Interviewer: The target is the ATP synthase F1 complex delta/epsilon subunit N-terminal domain-containing protein from Bacteria candidate phyla: MSSAPSSQILQVIIRLKDRILWQGEATSFSSTNQIGPFDILPEHARFVGLIEQYITVHTLTKEEKWPIAKGILSVKDSVVEAYLDY

The starting design is an 87-residue minibinder: MTKEEAIRLIKAYSRKILRLIDIMENDGDKYDKALKEMIKTVEKIMEIAYKFKDDEDVKKEIYKFQFEVGEPPGNFGTKYQRYPGLQ

Computed backbone of the complex, before any changes:
Amino acid sequence: MSSAPSSQILQVIIRLKDRILWQGEATSFSSTNQIGPFDILPEHARFVGLIEQYITVHTLTKEEKWPIAKGILSVKDSVVEAYLDY
Amino acid sequence: MTKEEAIRLIKAYSRKILRLIDIMENDGDKYDKALKEMIKTVEKIMEIAYKFKDDEDVKKEIYKFQFEVGEPPGNFGTKYQRYPGLQ
């Protein structure tokens, strides 16, 4: 019985002014805001908010992490877009 | 700031955020300005939300804003929780 639900995957796009820094599939997205650290999981959540300090993207095989200054996170339909001010 | 003024600002800021997202996605020449303005606008909404955290009418309007651009995150489907005013 194949039962791996497709809702376990995020589509992540990390944008800079003129380039995409990273794009791919992930199992989670993590960052911080003024209140503290948080994670975005594949369960849907529509959300717009601030991110700062770092981004961590967990894929099936590895973890990618970047220091950042400040940015905006937009989550819609399991698509996570980060707009960085770099 | 009055409750009525707070609600009016939240509505105006919400529409501005939607326009700014559209600009950031479609107009690379304006990306930097739009992003900086978006950050400021979200920060202003968060300041109002904190100041009026116990006001049901303001909370309802913020909830509509988050519904238009995204569902409000309880704890973002995460192991961490938000709490206001903590550094």
């Amino acid at each position: 019985m194949s039962s791996a639900p497709s809702s376990q995957i995020l589509q992540v796009i990390i944008r800079l002014k003129d380039r995409i820094l990273w794009q791919g599939e992930a199992t989670s997205f993590s960052s911080t805001n003024q209140i503290g650290p948080f994670d975005i999981l594949p369960e849907h959540a529509r959300f717009v908010g601030l991110i700062e300090q770092y981004i961590t993207v967990h894929t099936l095989t590895k973890e990618e992490k970047w220091p950042i200054a400040k940015g905006i996170l937009s989550v819609k339909d399991s698509v996570v877009e980060a707009y960085l001010d770099y | 700031m009055t409750k009525e003024e707070a609600i009016r600002l939240i509505k105006a800021y919400s529409r501005k955020i939607l326009r700014l997202i559209d600009i950031m996605e479609n107009d690379g020449d304006k990306y930097d300005k739009a992003l900086k303005e978006m950050i400021k606008t979200v920060e202003k909404i968060m300041e109002i939300a904190y100041k009026f955290k116990d006001d049901e009418d303001v909370k309802k309007e913020i909830y509509k804003f988050q519904f238009e651009v995204g569902e409000p995150p309880g704890n973002f489907g995460t192991k961490y929780q938000r709490y206001p005013g903590l550094q």

Where do they meet?

Designer: Mostly along the target's strands. The binder's second helix lies across target Leu50, Ile72 and Tyr83, a hydrophobic patch edged by Lys17, Lys70 and Asp85. Its first helix also touches target Tyr83, and a loop reaches target Phe38 and Phe47. All structures and binding outcomes here are computed, with no experimental test.

Interviewer: Is binding preserved, improved or reduced with alanine in place of the binder's Met38?

Designer: Greatly improved, by prediction. Both side chains contact target Ile72 from the second helix, but the smaller one probably lets the binder seat better. The pose shifts: binder Ile21 gains target Ile72 and Tyr83, and the binder's own Tyr83 meets target Phe47. Binder Glu25 loses a hydrogen bond and Lys36 a salt bridge. This variant becomes the baseline.

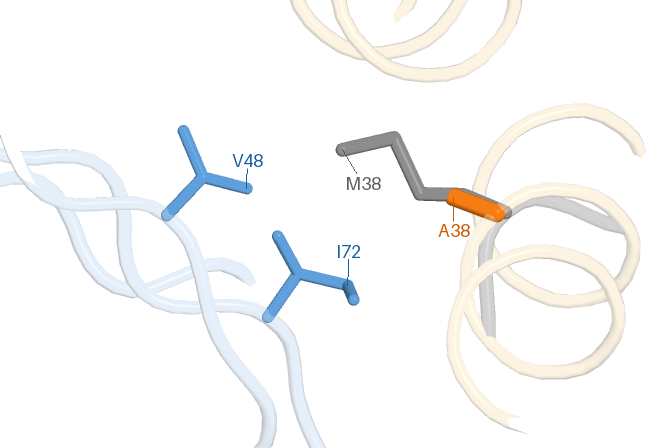
Alanine in place of Met38 near target Val48 and Ile72, with the old side chain gray, the new one orange and target residues blue. Dashes in these pictures mark polar contacts in a single prediction; the text follows the consensus of the predictions, so the two can differ.

Interviewer: Does serine in place of Asp32 make a better or a worse binder?

Designer: A better one, as modelled. This second-helix position trades a salt bridge with target Lys17 for a hydrogen bond to target Asp85, a carboxylate that plausibly prefers a neutral hydroxyl neighbour. Binder Tyr31 and Ile39 also gain contacts with target Leu84 and Gly71, respectively. Ser32 joins Ala38 in the baseline.

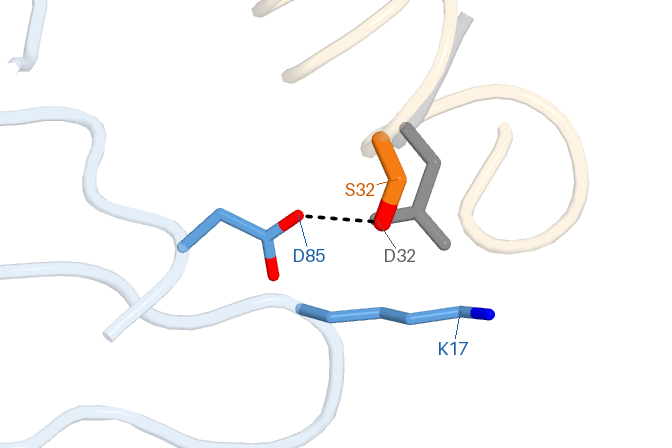
Serine in place of Asp32, with target Lys17 and Asp85.

Interviewer: Would I regret ordering phenylalanine in place of Gln66?

Designer: Not really; predicted binding is about the same. This third-helix residue exchanges contact with target Phe47 for contact with Val48, apparently an even trade. The baseline keeps glutamine.

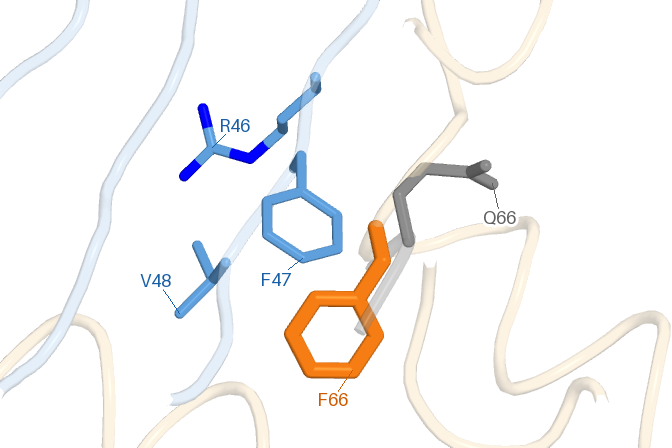
Phenylalanine in place of Gln66, with target Arg46, Phe47 and Val48.

Interviewer: Would methionine in place of Ala38 tighten or loosen the grip?

Designer: Loosen it greatly, the prediction says. The restored methionine still touches target Ile72, but the binder moves. Its Ile21, Ile39 and Met46 lose target Tyr83, Gly71 and Leu50, respectively. That suggests a long side chain here props the surfaces apart, so alanine stays.

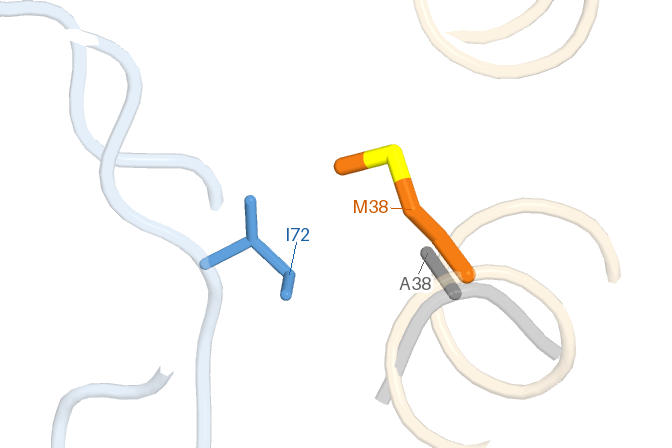
Methionine in place of Ala38, with target Ile72.

Interviewer: What consequence does valine in place of Ile39 have?

Designer: Essentially none for computed binding. From the second helix, valine retains target Leu50, Lys70 and Ile72, missing only Gly71. A shorter branched hydrophobe seems sufficient, though the baseline retains isoleucine.

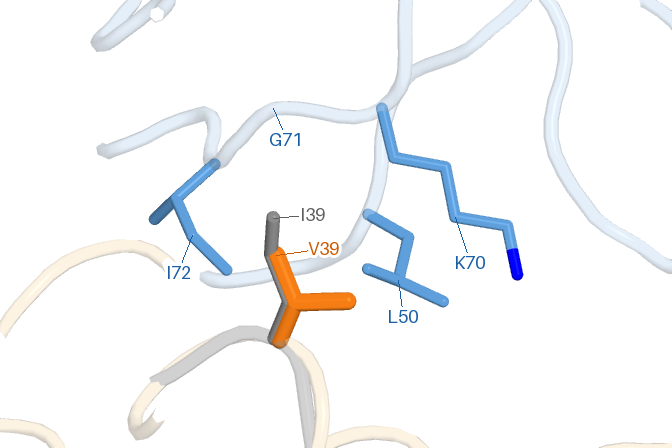
Valine in place of Ile39, with target Leu50, Lys70, Gly71 and Ile72.

Interviewer: Give me a call on histidine in place of Tyr31: keep, cut or indifferent?

Designer: Cut; predicted binding is far worse. This second-helix tyrosine rests against target Leu16, Lys17, Tyr83 and Leu84, and hydrogen-bonds to the backbone of Arg15 and Leu84. Histidine loses the Arg15 bond and the Leu84 packing as the pose shifts. Its smaller, more polar ring probably fills the site poorly.

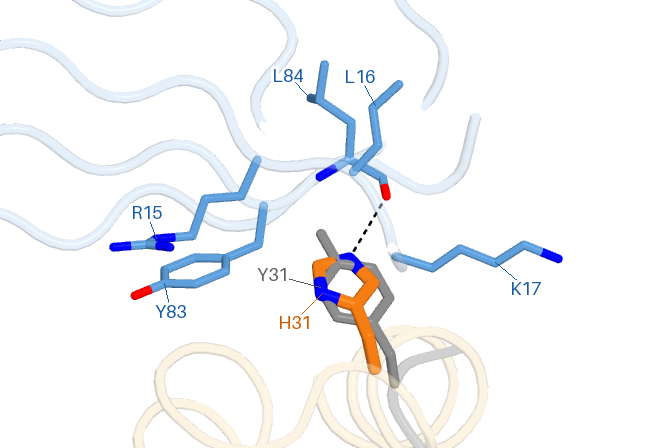
Histidine in place of Tyr31, with target Arg15, Leu16, Lys17, Tyr83 and Leu84.

Interviewer: Is binding preserved, improved or reduced with tyrosine in place of Met24?

Designer: Reduced, in the model. Methionine on the first helix touches target Tyr83, and tyrosine adds Ile72. But the binder shifts, its Ile21 and Tyr31 lose target Tyr83, and its Ser32 loses the bond to target Asp85. New contacts, including a salt bridge from binder Lys36 to that aspartate, apparently fail to compensate.

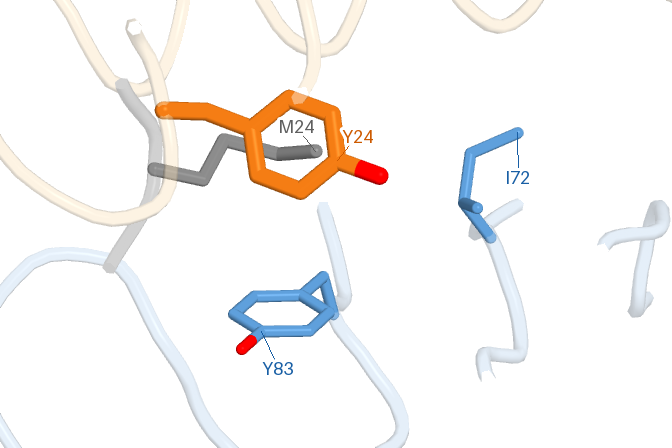
Tyrosine in place of Met24, with target Ile72 and Tyr83.

Interviewer: Is the binder better or worse with tryptophan in place of Ala38?

Designer: Far worse, by prediction. Alanine sits against target Ile72, whereas the tryptophan variant has no reliable placement, so its contacts can't be read. The likely cause is too little room for so large a ring.

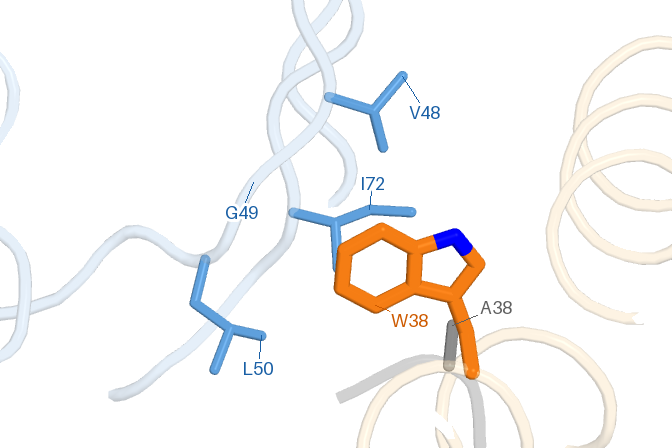
Tryptophan in place of Ala38, with target Val48, Gly49, Leu50 and Ile72.

Interviewer: Is isoleucine in place of Ala38 something I'd regret ordering?

Designer: Probably; expected binding gets much worse. Contact with target Ile72 survives, but the pose moves, separating binder Ser32, Ile39 and Met46 from target Asp85, Gly71 and Leu50, respectively. Flexible, aromatic and branched replacements all fare badly, which points to size as the problem.

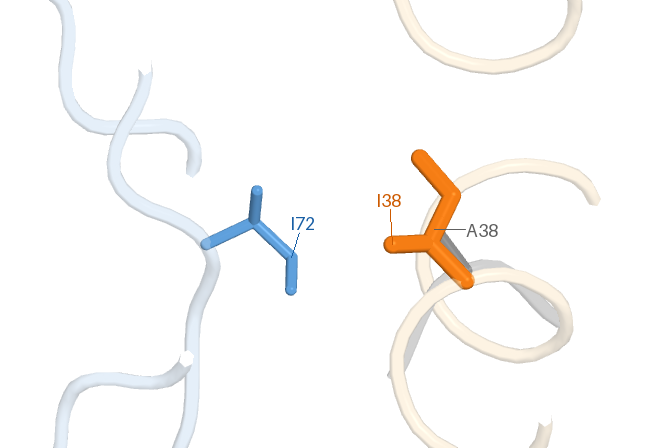
Isoleucine in place of Ala38, with target Ile72.

Interviewer: Would proline in place of Leu35 tighten or loosen the grip?

Designer: Loosen it sharply, as computed. Leucine spans target Ile72, Tyr83, Leu84 and Asp85, while proline only grazes Leu84. In the altered pose, binder Tyr31 also loses target Arg15 and Leu16. Proline removes a central hydrophobic side chain and, lacking a backbone amide hydrogen, may distort the second helix too.

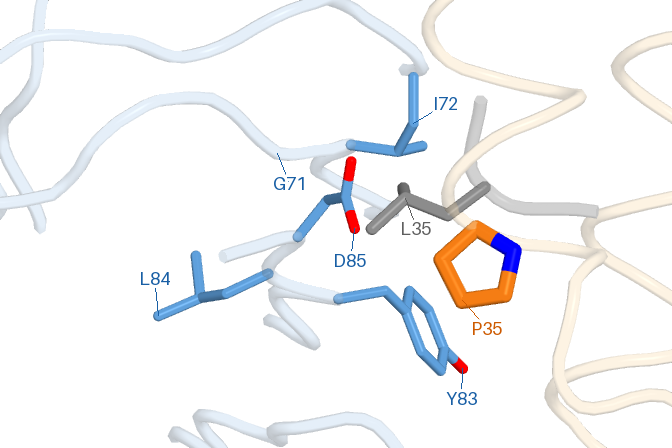
Proline in place of Leu35, with target Ile72, Tyr83, Leu84 and Asp85.

Interviewer: What does asparagine in place of Pro84 do to binding?

Designer: Nothing appreciable is predicted. Neither residue makes a lasting contact with the target from this binder loop, which probably explains the indifference. The baseline stands.

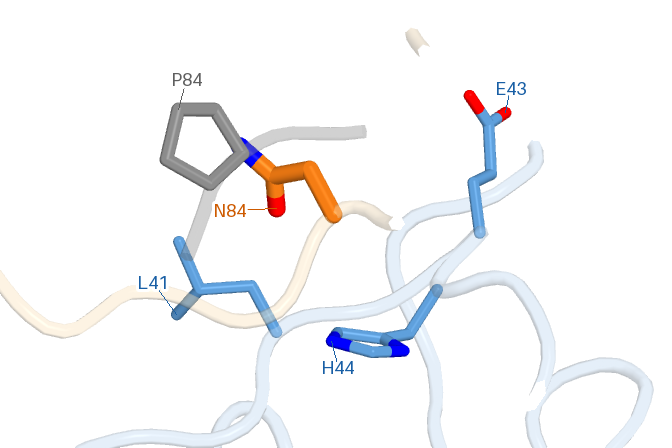
Asparagine in place of Pro84, with target Leu41, Glu43 and His44.

Interviewer: Keep, cut or indifferent: histidine in place of the binder's Glu43, together with asparagine in place of Tyr80?

Designer: Cut; modelled binding worsens. On the second helix, position 43 exchanges its salt bridge with target Lys70 for packing against Leu50. In the loop, position 80 gives up target Pro37 and only brushes Asp39. Binder Ser32 and Ile39 also lose contacts. Either change could be responsible, or both.

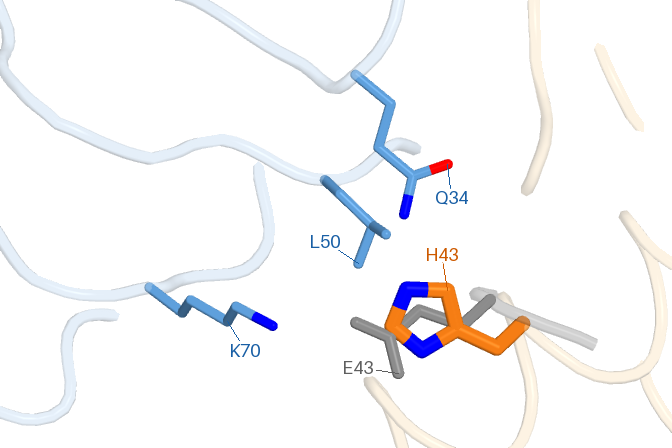
Histidine in place of Glu43, with target Gln34, Leu50 and Lys70.

Interviewer: Does phenylalanine in place of Met24 preserve, improve or reduce binding?

Designer: It reduces predicted binding. Like tyrosine, it adds target Ile72 to the Tyr83 contact, shifts the pose and takes binder Ile21 off target Tyr83. Binder Lys36 and Met46 gain contacts, yet both aromatics do worse than methionine, implicating the rigid ring more than tyrosine's hydroxyl.

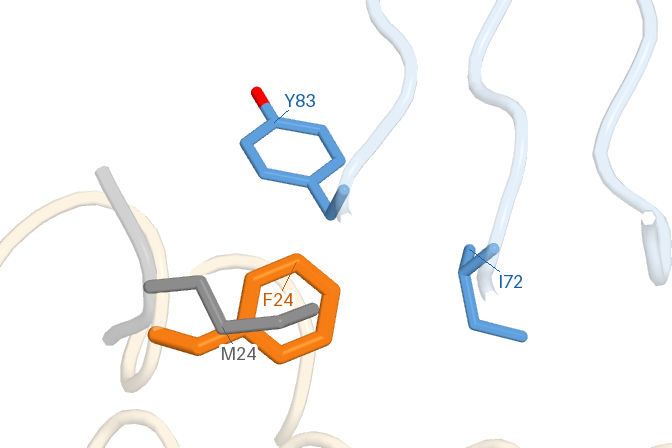
Phenylalanine in place of Met24, with target Ile72 and Tyr83.

Interviewer: Do isoleucine in place of Glu43 and isoleucine in place of Gln87 together make a better or a worse binder?

Designer: Neither; it stays comparable in the prediction. Binder position 43 loses the salt bridge to target Lys70 and scarcely reaches Leu50. The binder's last residue, previously without a steady partner, skims target Ile35. The pose shifts, and binder Ser32 and Ile39 again lose contacts. The salt bridge looks dispensable, at least in this pairing. Neither change is carried forward.

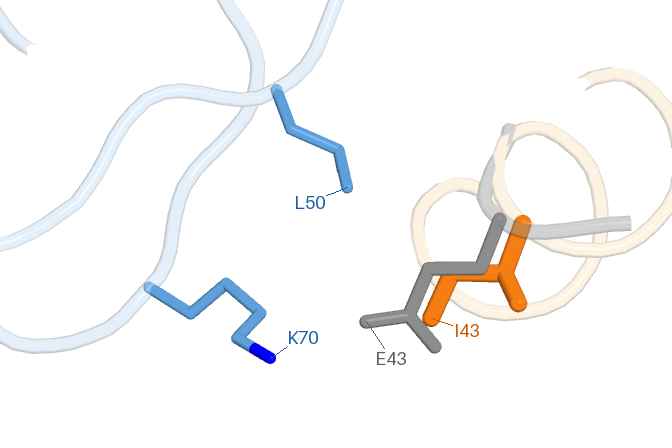
Isoleucine in place of Glu43, with target Leu50 and Lys70.

Interviewer: Would I regret ordering methionine in place of Tyr31?

Designer: Probably; computed binding gets worse. Methionine lies against target Arg15, Leu16, Lys17 and Tyr83 without tyrosine's hydrogen bonds to the backbone. The binder shifts, and its Ile21, Ser32 and Met46 lose contacts. Histidine keeps a hydrogen bond yet suffers more, so hydrophobic packing probably matters here alongside bonding.

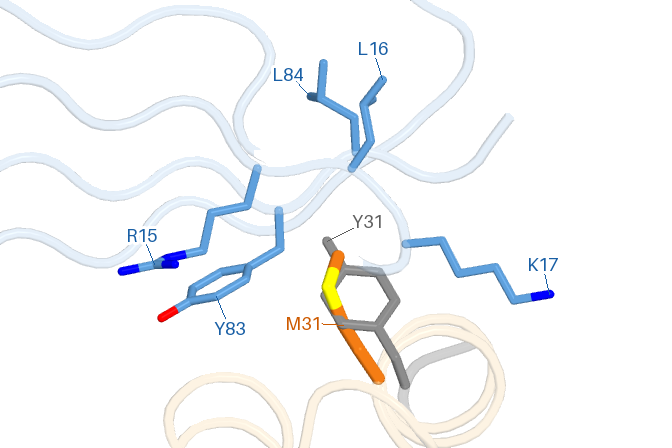
Methionine in place of Tyr31, with target Arg15, Leu16, Lys17, Tyr83 and Leu84.

Interviewer: Would isoleucine in place of Glu25 tighten or loosen the grip?

Designer: Neither, going by the model. In the baseline, this first-helix glutamate touches and hydrogen-bonds to target Tyr83, but lies near the like charge of target Glu81. Isoleucine keeps the packing while removing both bond and repulsion, which may cancel. Glutamate stays.

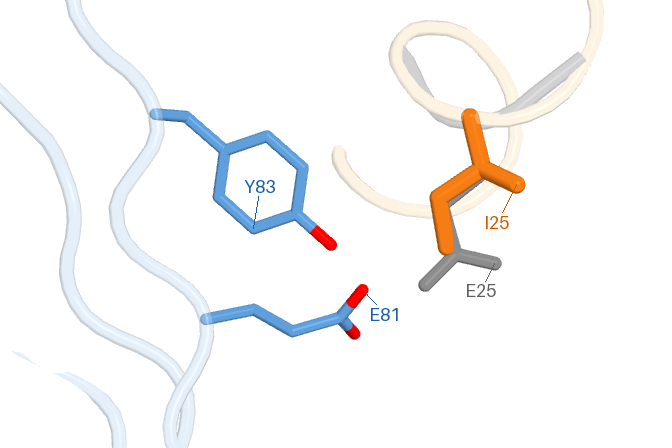
Isoleucine in place of Glu25, with target Glu81 and Tyr83.

Interviewer: What consequence does arginine in place of Phe67 have?

Designer: Binding is predicted to weaken. The third-helix phenylalanine rests on target Val48, whereas arginine makes only glancing contact with target Arg46, another positive residue. Binder Gln66 also loses target Phe47. Lost hydrophobic packing is a likely cause, perhaps with some repulsion.

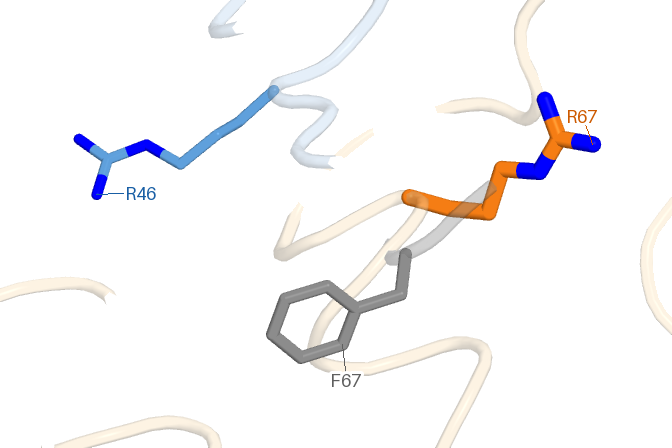
Arginine in place of Phe67 near target Arg46, with the old binder laid onto the new pose.

Interviewer: Give me a call on methionine in place of Val42 with glycine in place of Glu68: keep, cut or indifferent?

Designer: Keep; predicted binding improves. Valine on the second helix reaches only target Leu50, while methionine covers Val48, Gly49, Leu50 and Ile72. In the loop, glycine gives up glutamate's hydrogen bond to target Asn33 and its contact with Phe47, just grazing Arg46. The pose shifts: binder Phe65 gains a backbone hydrogen bond to target Arg46, binder Phe67 replaces Gln66 against target Phe47, and binder Pro73 meets target His44. Methionine may fill the hydrophobic patch while glycine frees the loop, but neither is tested alone. Both enter the baseline.

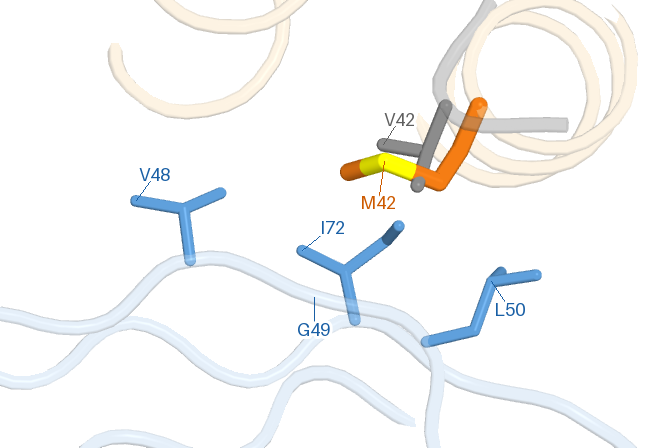
Methionine in place of Val42, with target Val48, Gly49, Leu50 and Ile72.

Interviewer: Which design is best overall?

Designer: The one carrying Ser32, Ala38, Met42 and Gly68, which has a confidently modelled interface and is predicted to bind far better than the start: MTKEEAIRLIKAYSRKILRLIDIMENDGDKYSKALKEAIKTMEKIMEIAYKFKDDEDVKKEIYKFQFGVGEPPGNFGTKYQRYPGLQ

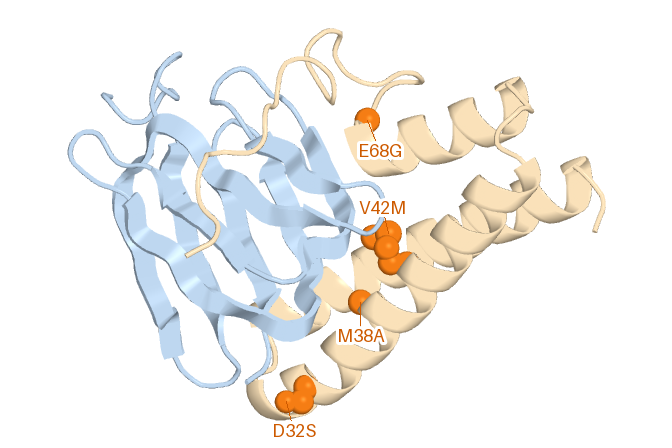
The final complex, with the target pale blue, the binder pale orange and side chains that differ from the start as orange spheres.

Interviewer: What does this target want from a binder?

Designer: The predictions favor a helix seated closely on target Leu50, Ile72 and Tyr83. On the binder, that means tyrosine at 31 for packing and hydrogen bonds to the target backbone, leucine at 35, a small alanine at 38, and isoleucine or valine at 39. Serine is preferred to aspartate at 32, and the longer methionine at 42 is favored when paired with glycine at 68. Flanking that helix, they favor flexible methionine at 24 and hydrophobic phenylalanine at 67. Binder positions 25, 66 and 84 tolerate the replacements tried.

They argue against bulk at 38, proline at 35, histidine or methionine at 31, aromatic rings at 24 and arginine at 67, as well as histidine at 43 combined with asparagine at 80. Across this patch, a side chain seems to help most when it lets its neighbours reach the target too.